# Fitting a minibinder to a putative membrane protein

How can a small protein grip a helical surface on which oily side chains lie among charged and polar ones? Covering the oily groups is favorable, but any polar group covered along with them gives up its water and needs a new partner. This is the problem posed by our target, a putative membrane protein from Alphaproteobacteria, of which the sequence here may be a single domain.

Target sequence: MAKSDKQFLSDAIKGDNAEITLGQLAAEKGGSDVVRSFGQTLVTGHRKAKDEATTLAADLEVNVSEGIAGDAQQELEKLQHLAGSEFDKEFVSFMVTDHEKAISEFKEKAGEGNRQVPELAAKTLPTLQKHLELAQSLSGR

The starting binder has 78 residues and meets the target with its first two helices.

Starting sequence: DDEEIDAFFNLAEAALKIALKYKGKDPKSDNADEMIEMLESNLEKLKKKNKSGFKKEQKERFDQLEKELKKIKEKKKQ

Computed backbone of the complex, before any changes:
Amino acid sequence: MAKSDKQFLSDAIKGDNAEITLGQLAAEKGGSDVVRSFGQTLVTGHRKAKDEATTLAADLEVNVSEGIAGDAQQELEKLQHLAGSEFDKEFVSFMVTDHEKAISEFKEKAGEGNRQVPELAAKTLPTLQKHLELAQSLSGR
Amino acid sequence: DDEEIDAFFNLAEAALKIALKYKGKDPKSDNADEMIEMLESNLEKLKKKNKSGFKKEQKERFDQLEKELKKIKEKKKQ
Repeated sequence: MAKSDKQFLSDAIKGDNAEITLGQLAAEKGGSDVVRSFGQTLVTGHRKAKDEATTLAADLEVNVSEGIAGDAQQELEKLQHLAGSEFDKEFVSFMVTDHEKAISEFKEKAGEGNRQVPELAAKTLPTLQKHLELAQSLSGR
Repeated sequence: DDEEIDAFFNLAEAALKIALKYKGKDPKSDNADEMIEMLESNLEKLKKKNKSGFKKEQKERFDQLEKELKKIKEKKKQ
């Protein structure tokens, strides 16, 4: 059974919280100017996504959290112990994997039809795909 | 150093590609506008990091990015 609309929305907001937190860390501690710039791009994009999801959460009476998921919390702890190019490689690698997972989840929700949460998921996909393409451009492959 | 300069070029070129992708679908798309701003920001950072002058290939990349940015901004005015 696919995730309920309310559960998806709650998880999406936690995902945005994680991206804002990790993006802010990279904007401040990234080893290169390009990774710091990418971090700020993630903050900006996910704040907008969070605002849209939070507005819909209010309409659907979904409680929202300022928390972040466990894997993002582990990534935050790991990054705090890294510096320079080691920070940059880890951050970019995480962002590729994280956005691939998010895109898969948002595509699944978007495919469920003509409801507000599936429509929000479909609307958000271009931003996630854009972030993935940017992360891939920085991954050094 | 050259690796960071190359990374800024890669990011700028990705931003341009994305901007062109979304501009045709919706000229006022937030995705296109955000990428145009990123492209502009990266070009300014490349200018500031170019203390010893661009190598030939880097200058060609830079000039092409500026040309494409100018075209995008002129079409946006119309």

All structures here are generated by a model, and their effects on binding are predicted rather than measured. Each step makes replacements in the working design, meaning the best binder so far, and is compared with it.

## Step 1: A15Y/M35F

Problem. In the binder, Ala15 on helix 1 grazes target Leu134, while Met35 on helix 2 rests against target Lys130 and Leu134. In the model, does A15Y/M35F tighten or loosen the complex?

Solution. It loosens the predicted complex, and no reliable pose emerges. Two aromatic rings near the same leucine may crowd the interface, though their effects cannot be separated.

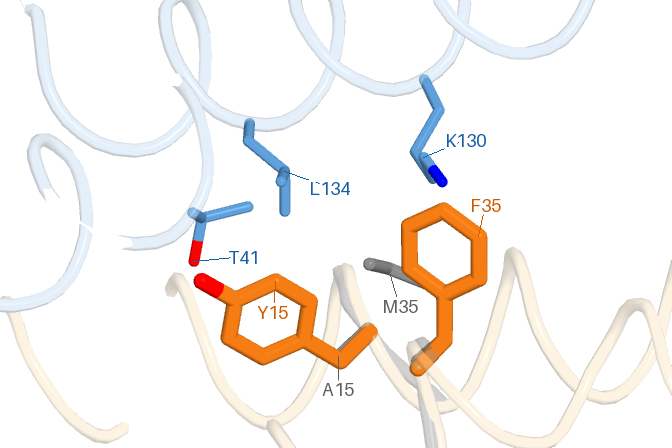
A15Y/M35F is laid onto the earlier pose near target Thr41, Lys130 and Leu134, with old side chains gray, new ones orange and target residues blue. Here and below, any dashes link polar atoms that lie close in one sampled model; some don't hold up in repeat predictions, and the text doesn't count them.

## Step 2: N31Y

Problem. Binder Asn31, on helix 2, hydrogen-bonds to target Thr127 and Lys130. Is N31Y bad news for predicted binding?

Solution. Yes, it is bad news, and the model cannot place the variant with confidence. A bulky ring probably fits poorly where a compact amide reaches polar partners.

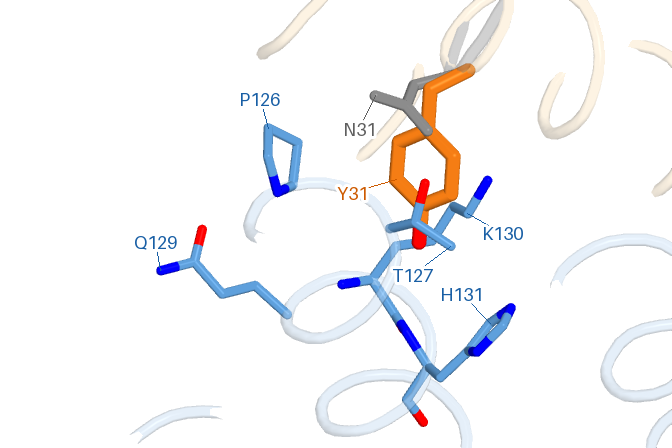
N31Y is laid onto the earlier pose beside target Pro126, Thr127, Gln129, Lys130 and His131.

## Step 3: E4K

Problem. Binder Glu4, early in helix 1, touches target Ser32 and hydrogen-bonds to the backbone of target Asp33, whose negative side chain lies close by. Which direction does predicted binding move with E4K?

Solution. Downward, with the pose left uncertain. Lysine would remove the repulsion, but its side chain cannot accept a hydrogen bond, and that loss may matter more.

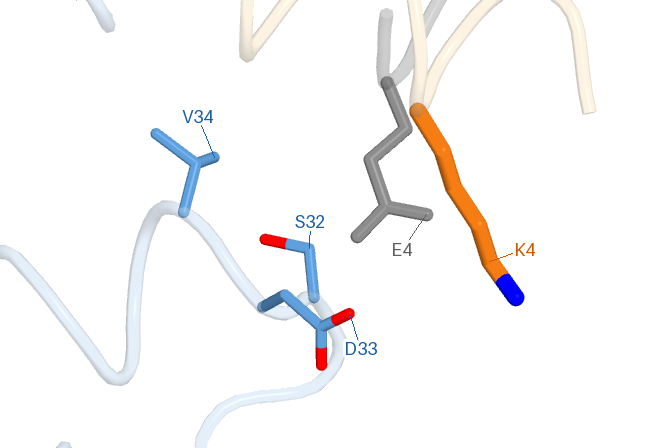
E4K is shown with target Ser32, Asp33 and Val34.

## Step 4: N42D

Problem. Binder Asn42, on helix 2, only brushes target Ser37. Does N42D tighten or loosen the modelled complex?

Solution. It loosens it, and no dependable pose is found. The shape hardly changes, so the new negative charge is a plausible cause, but so slight a contact explains little.

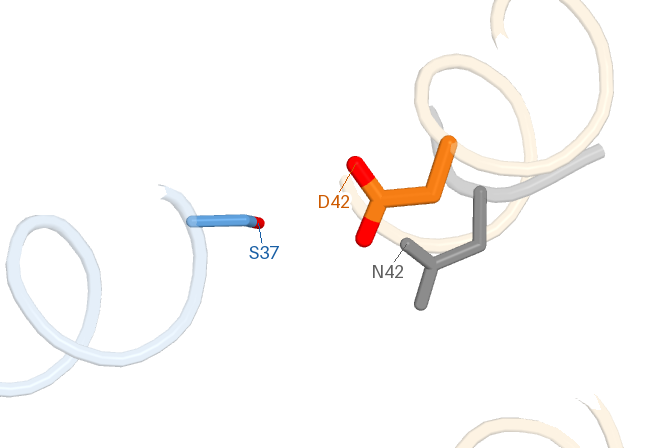
N42D is laid onto the earlier pose next to target Ser37.

## Step 5: K17R

Problem. Binder Lys17, on helix 1, has no lasting contact with the target. Is K17R bad news for computed binding?

Solution. No, it is good news, and K17R joins the working design. Arg17 also lacks a steady partner, while binder Glu4 loses its backbone hydrogen bond and binder Lys49 stops packing against target Asp33. The contacts do not explain the gain.

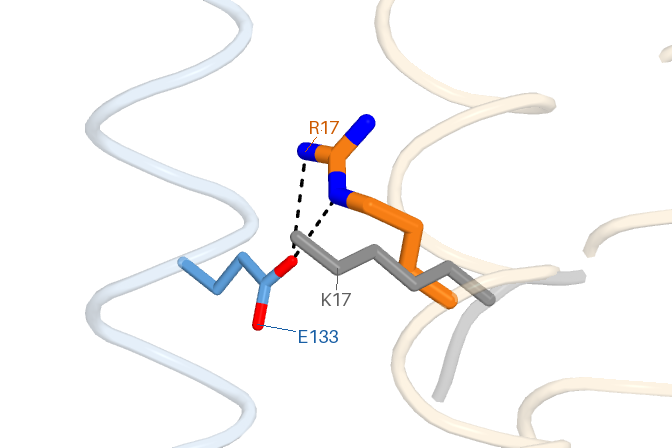
K17R is shown with target Glu133.

## Step 6: N10L/K45R

Problem. Binder Asn10 on helix 1 skims target Ser137, and binder Lys45 on helix 2 skims target Ser37. Which way does predicted binding move with N10L/K45R?

Solution. Downward, and the model settles on no trustworthy arrangement. Leucine offers a serine no hydrogen bond, and arginine has a bulkier tip than lysine, but either replacement could be responsible.

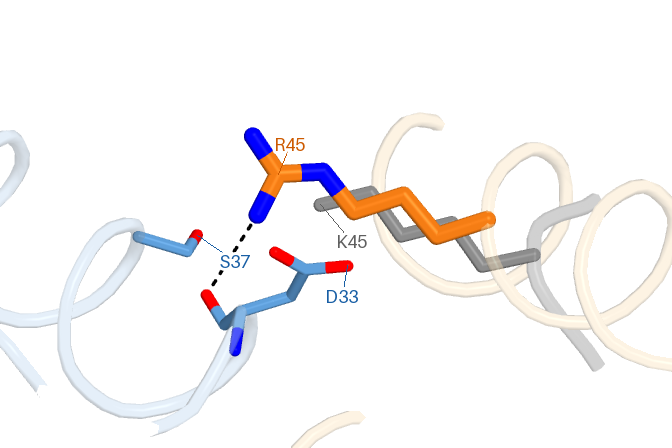
K45R is shown with target Asp33 and Ser37.

## Step 7: Y22W

Problem. Binder Tyr22, on helix 1, lies against target Pro126 and, in the working design, hydrogen-bonds to target Gln129. In the model, does Y22W tighten or loosen the complex?

Solution. It loosens the modelled complex. Tryptophan still covers the proline but loses the bond to Gln129, and the return of binder Glu4's backbone hydrogen bond does not compensate. Tyrosine's pairing of a ring with a hydroxyl seems to suit this spot.

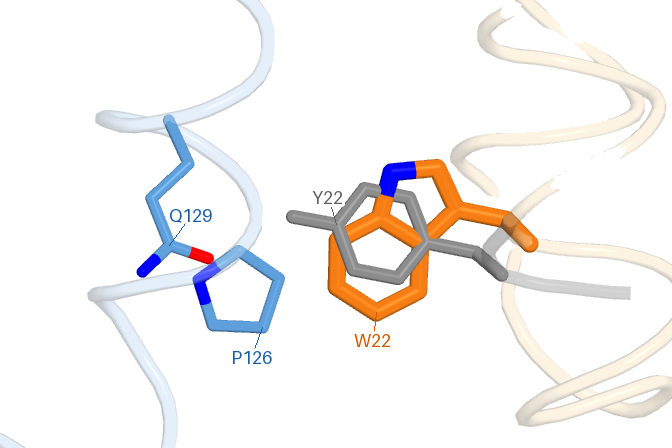
Y22W is shown with target Pro126 and Gln129.

## Step 8: K49E

Problem. Binder Lys49, on helix 2, forms a salt bridge with target Asp33. Is K49E bad news for predicted binding?

Solution. Yes. Glu49 puts a negative charge beside the aspartate, and binder Ala7 loses its packing against target Val34. Turning attraction into repulsion probably unsettles this end of the interface.

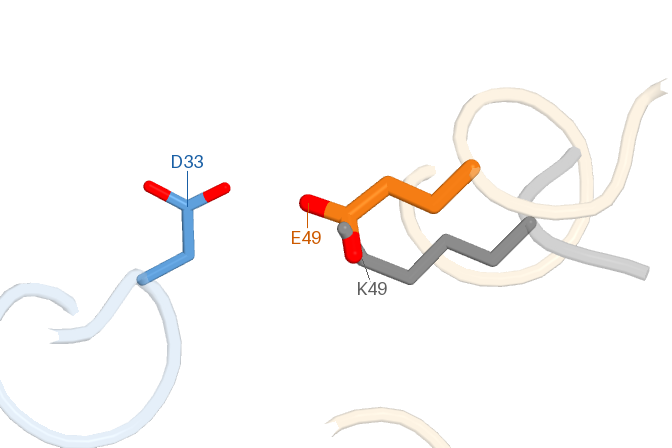
K49E is shown with target Asp33.

## Step 9: R17N/Y22I

Problem. Binder Arg17 has no steady partner, while binder Tyr22 touches target Pro126 and bonds to target Gln129. Which direction does computed binding take with R17N/Y22I?

Solution. Downward, with no convincing pose. The pair removes the arginine that helped in step 5, along with tyrosine's ring and hydroxyl. Either loss might be enough.

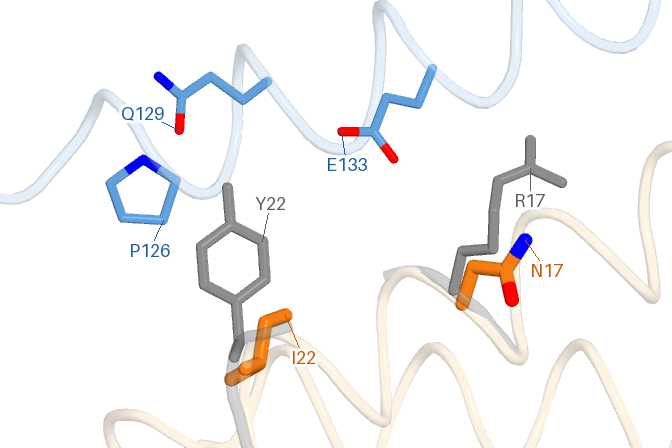
R17N/Y22I is shown with target Pro126, Gln129 and Glu133.

## Step 10: M35V

Problem. Binder Met35 packs against target Lys130 and Leu134. Does M35V tighten or loosen the predicted complex?

Solution. It loosens it, and the binder's placement becomes doubtful. Valine is oily too, but it is short, branches near the backbone and favors helices less. Methionine's flexible reach probably matters.

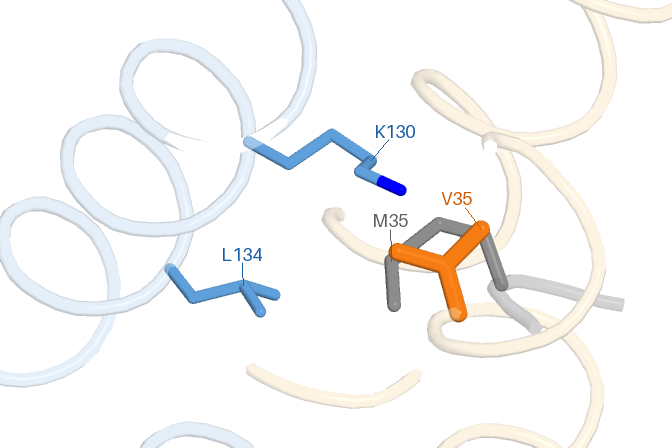
M35V is shown with target Lys130 and Leu134.

## Step 11: F8A

Problem. Binder Phe8, on helix 1, presses against target Asp33 and Val34. Is F8A bad news for modelled binding?

Solution. No, it is very good news, and F8A enters the working design. Ala8 merely grazes Val34. Binder Ala7, Leu11 and Met38 also lose their packing against target Val34, Leu134 and Thr41, respectively, so the contacts do not account for this large gain. Perhaps the ring hinders seating or shields the charged aspartate from water.

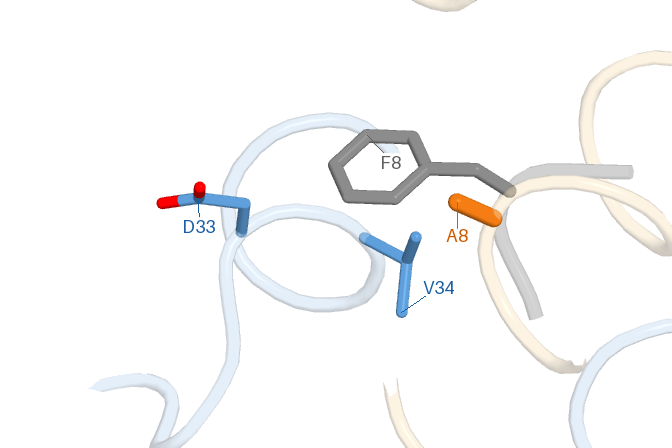
F8A is shown with target Asp33 and Val34.

## Step 12: N31R

Problem. Binder Asn31 now both packs against and hydrogen-bonds to target Lys130. Which direction does predicted binding move with N31R?

Solution. Sharply downward. Arg31 leaves Lys130, hydrogen-bonds to target Thr127 and the backbone of target Lys123, and touches target Pro126. Binder Asp30 meanwhile loses its salt bridge to target Lys48. As with tyrosine, the larger side chain may not fit, and here it also brings positive charge near a lysine.

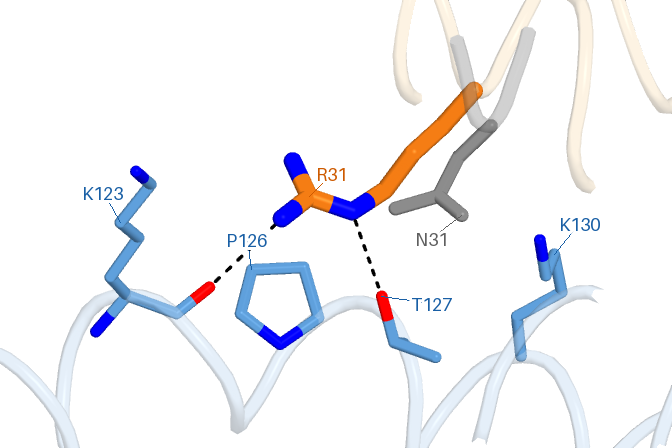
N31R is shown with target Lys123, Pro126, Thr127 and Lys130.

## Step 13: A8S/E34Y

Problem. Binder Ala8 lightly touches target Val34, and binder Glu34, on helix 2, makes a salt bridge with target Lys130. In the model, does A8S/E34Y tighten or loosen the complex?

Solution. It loosens the predicted complex greatly, leaving no reliable pose. Tyrosine cannot keep the salt bridge, and serine puts a polar group near an oily valine. Their shares of the damage are unknown.

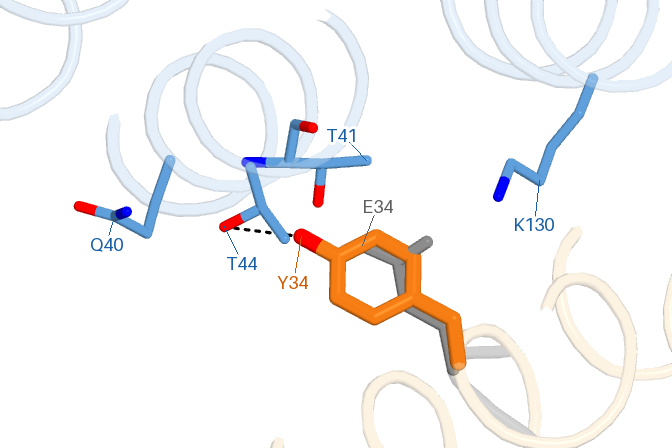
E34Y is shown with target Gln40, Thr41, Thr44 and Lys130.

## Step 14: E34S

Problem. Binder Glu34 pairs its charge with target Lys130. Is E34S alone bad news for computed binding?

Solution. Yes. Ser34 still hydrogen-bonds to the lysine, but a neutral hydroxyl is apparently a poor substitute for a carboxylate. This fits step 13, which also removes the charge.

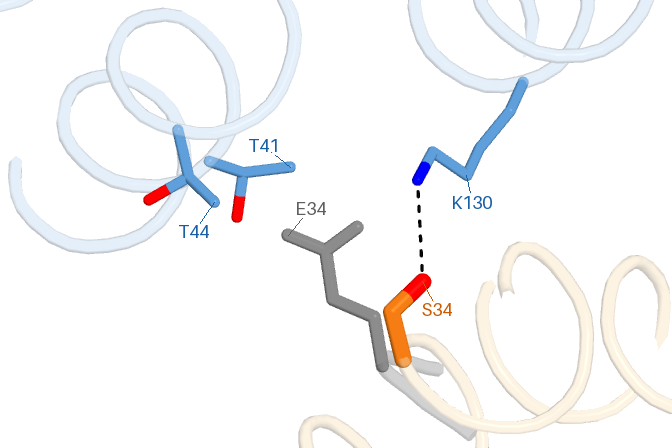
E34S is shown with target Thr41, Thr44 and Lys130.

## Step 15: N10R/D30E

Problem. Binder Asn10 just reaches target Ser137, and binder Asp30, on helix 2, forms a salt bridge with target Lys48. Which way does predicted binding move with N10R/D30E?

Solution. Upward, and the working design takes both replacements. Arg10 lies against Ser137 and hydrogen-bonds to its backbone, Glu30 keeps the salt bridge, and binder Leu11 regains target Leu134. Longer side chains may reach their partners more comfortably, although neither replacement can be credited alone.

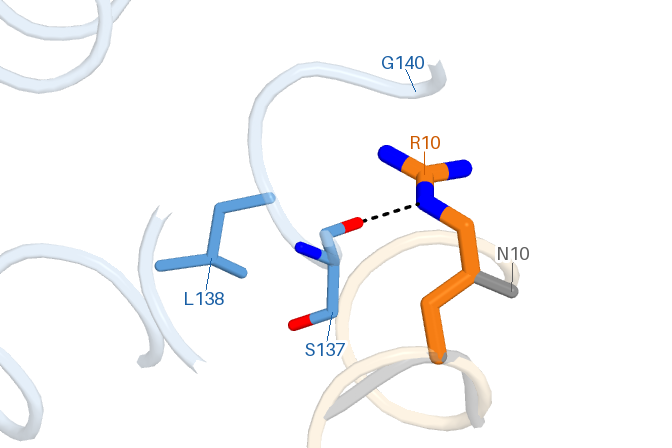
N10R is shown with target Ser137, Leu138 and Gly140.

## Step 16: M35T

Problem. Binder Met35 still rests on target Lys130 and Leu134. Does M35T tighten or loosen the modelled complex?

Solution. It loosens it substantially. Thr35 scarcely reaches Lys130 and no longer packs against Leu134. Like valine, threonine is probably too short, and it is more polar besides.

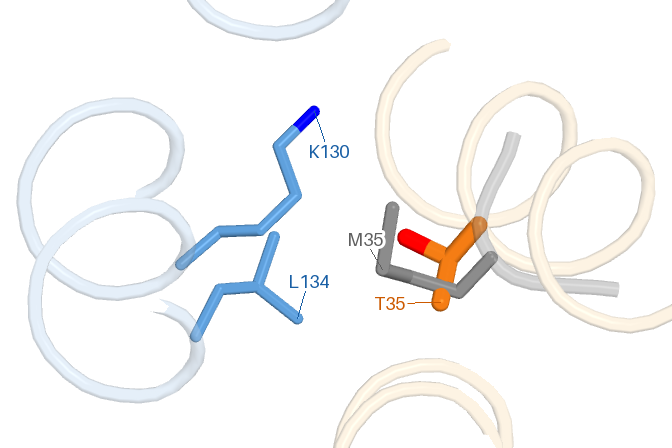
M35T is shown with target Lys130 and Leu134.

## Step 17: R10T/Y22W

Problem. Binder Arg10 packs against target Ser137 and binder Tyr22 against target Pro126, each now hydrogen-bonding to its partner's backbone. Is R10T/Y22W bad news for predicted binding?

Solution. Yes, very bad news. Thr10 and Trp22 keep the packing but lose the hydrogen bonds, a likely cause of the decline. Binder Arg17 picks up a bond to Ser137, while binder Leu11 loses target Leu134. Y22W is unfavorable alone in step 7, but the contribution of R10T is not isolated.

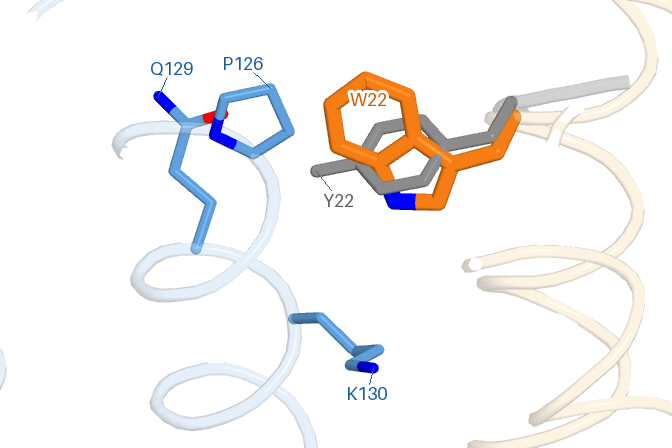
Y22W is shown with target Pro126, Gln129 and Lys130.

## The resulting design

The best design is that of step 15, carrying F8A/N10R/K17R/D30E. It has a confidently modelled interface and is predicted to bind far better than the starting binder.

Final sequence: DDEEIDAAFRLAEAALRIALKYKGKDPKSENADEMIEMLESNLEKLKKKNKSGFKKEQKERFDQLEKELKKIKEKKKQ

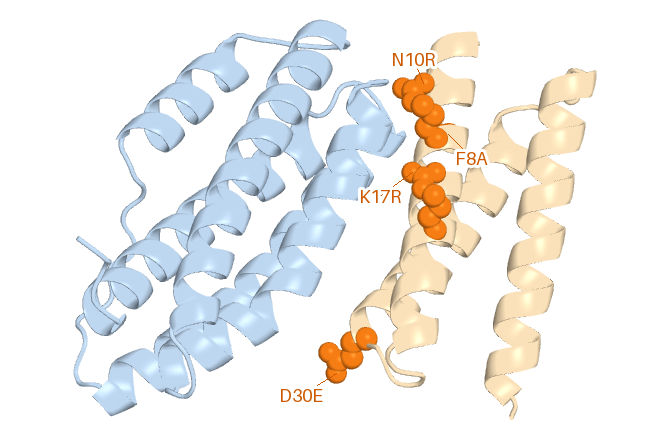
The whole final complex has the target in pale blue, the binder in pale orange and the side chains that differ from the start as orange spheres.

## What this target wants

The predictions favor an oily center over target Leu134, supplied by binder Leu11, Ile18, Met35 and Met38, with Leu11 also covering target Val34 and Leu138. Of these, only position 35 is varied, and it prefers long, flexible methionine to short, branched side chains.

Around that center, they favor complementary charges: binder Glu34 for target Lys130, an acid at binder position 30 for target Lys48, and binder Lys49 for target Asp33. Binder Arg17 and Lys21 both pair with target Glu133 in the final model, although the Arg17 bridge is not evident when that residue first appears.

Hydrogen bonds complete the modelled fit. Binder position 31 favors a compact amide beside target Lys130, and position 22 a tyrosine against target Pro126. Arginine at position 10 reaches the backbone of target Ser137, though its benefit is seen only together with D30E.

The predictions argue against phenylalanine at binder position 8, where alanine does much better, and against large side chains at 31, tryptophan at 22, loss of charge at 34, lysine at 4 and acids at 42 or 49. On this surface, extra contact does not by itself improve predicted binding.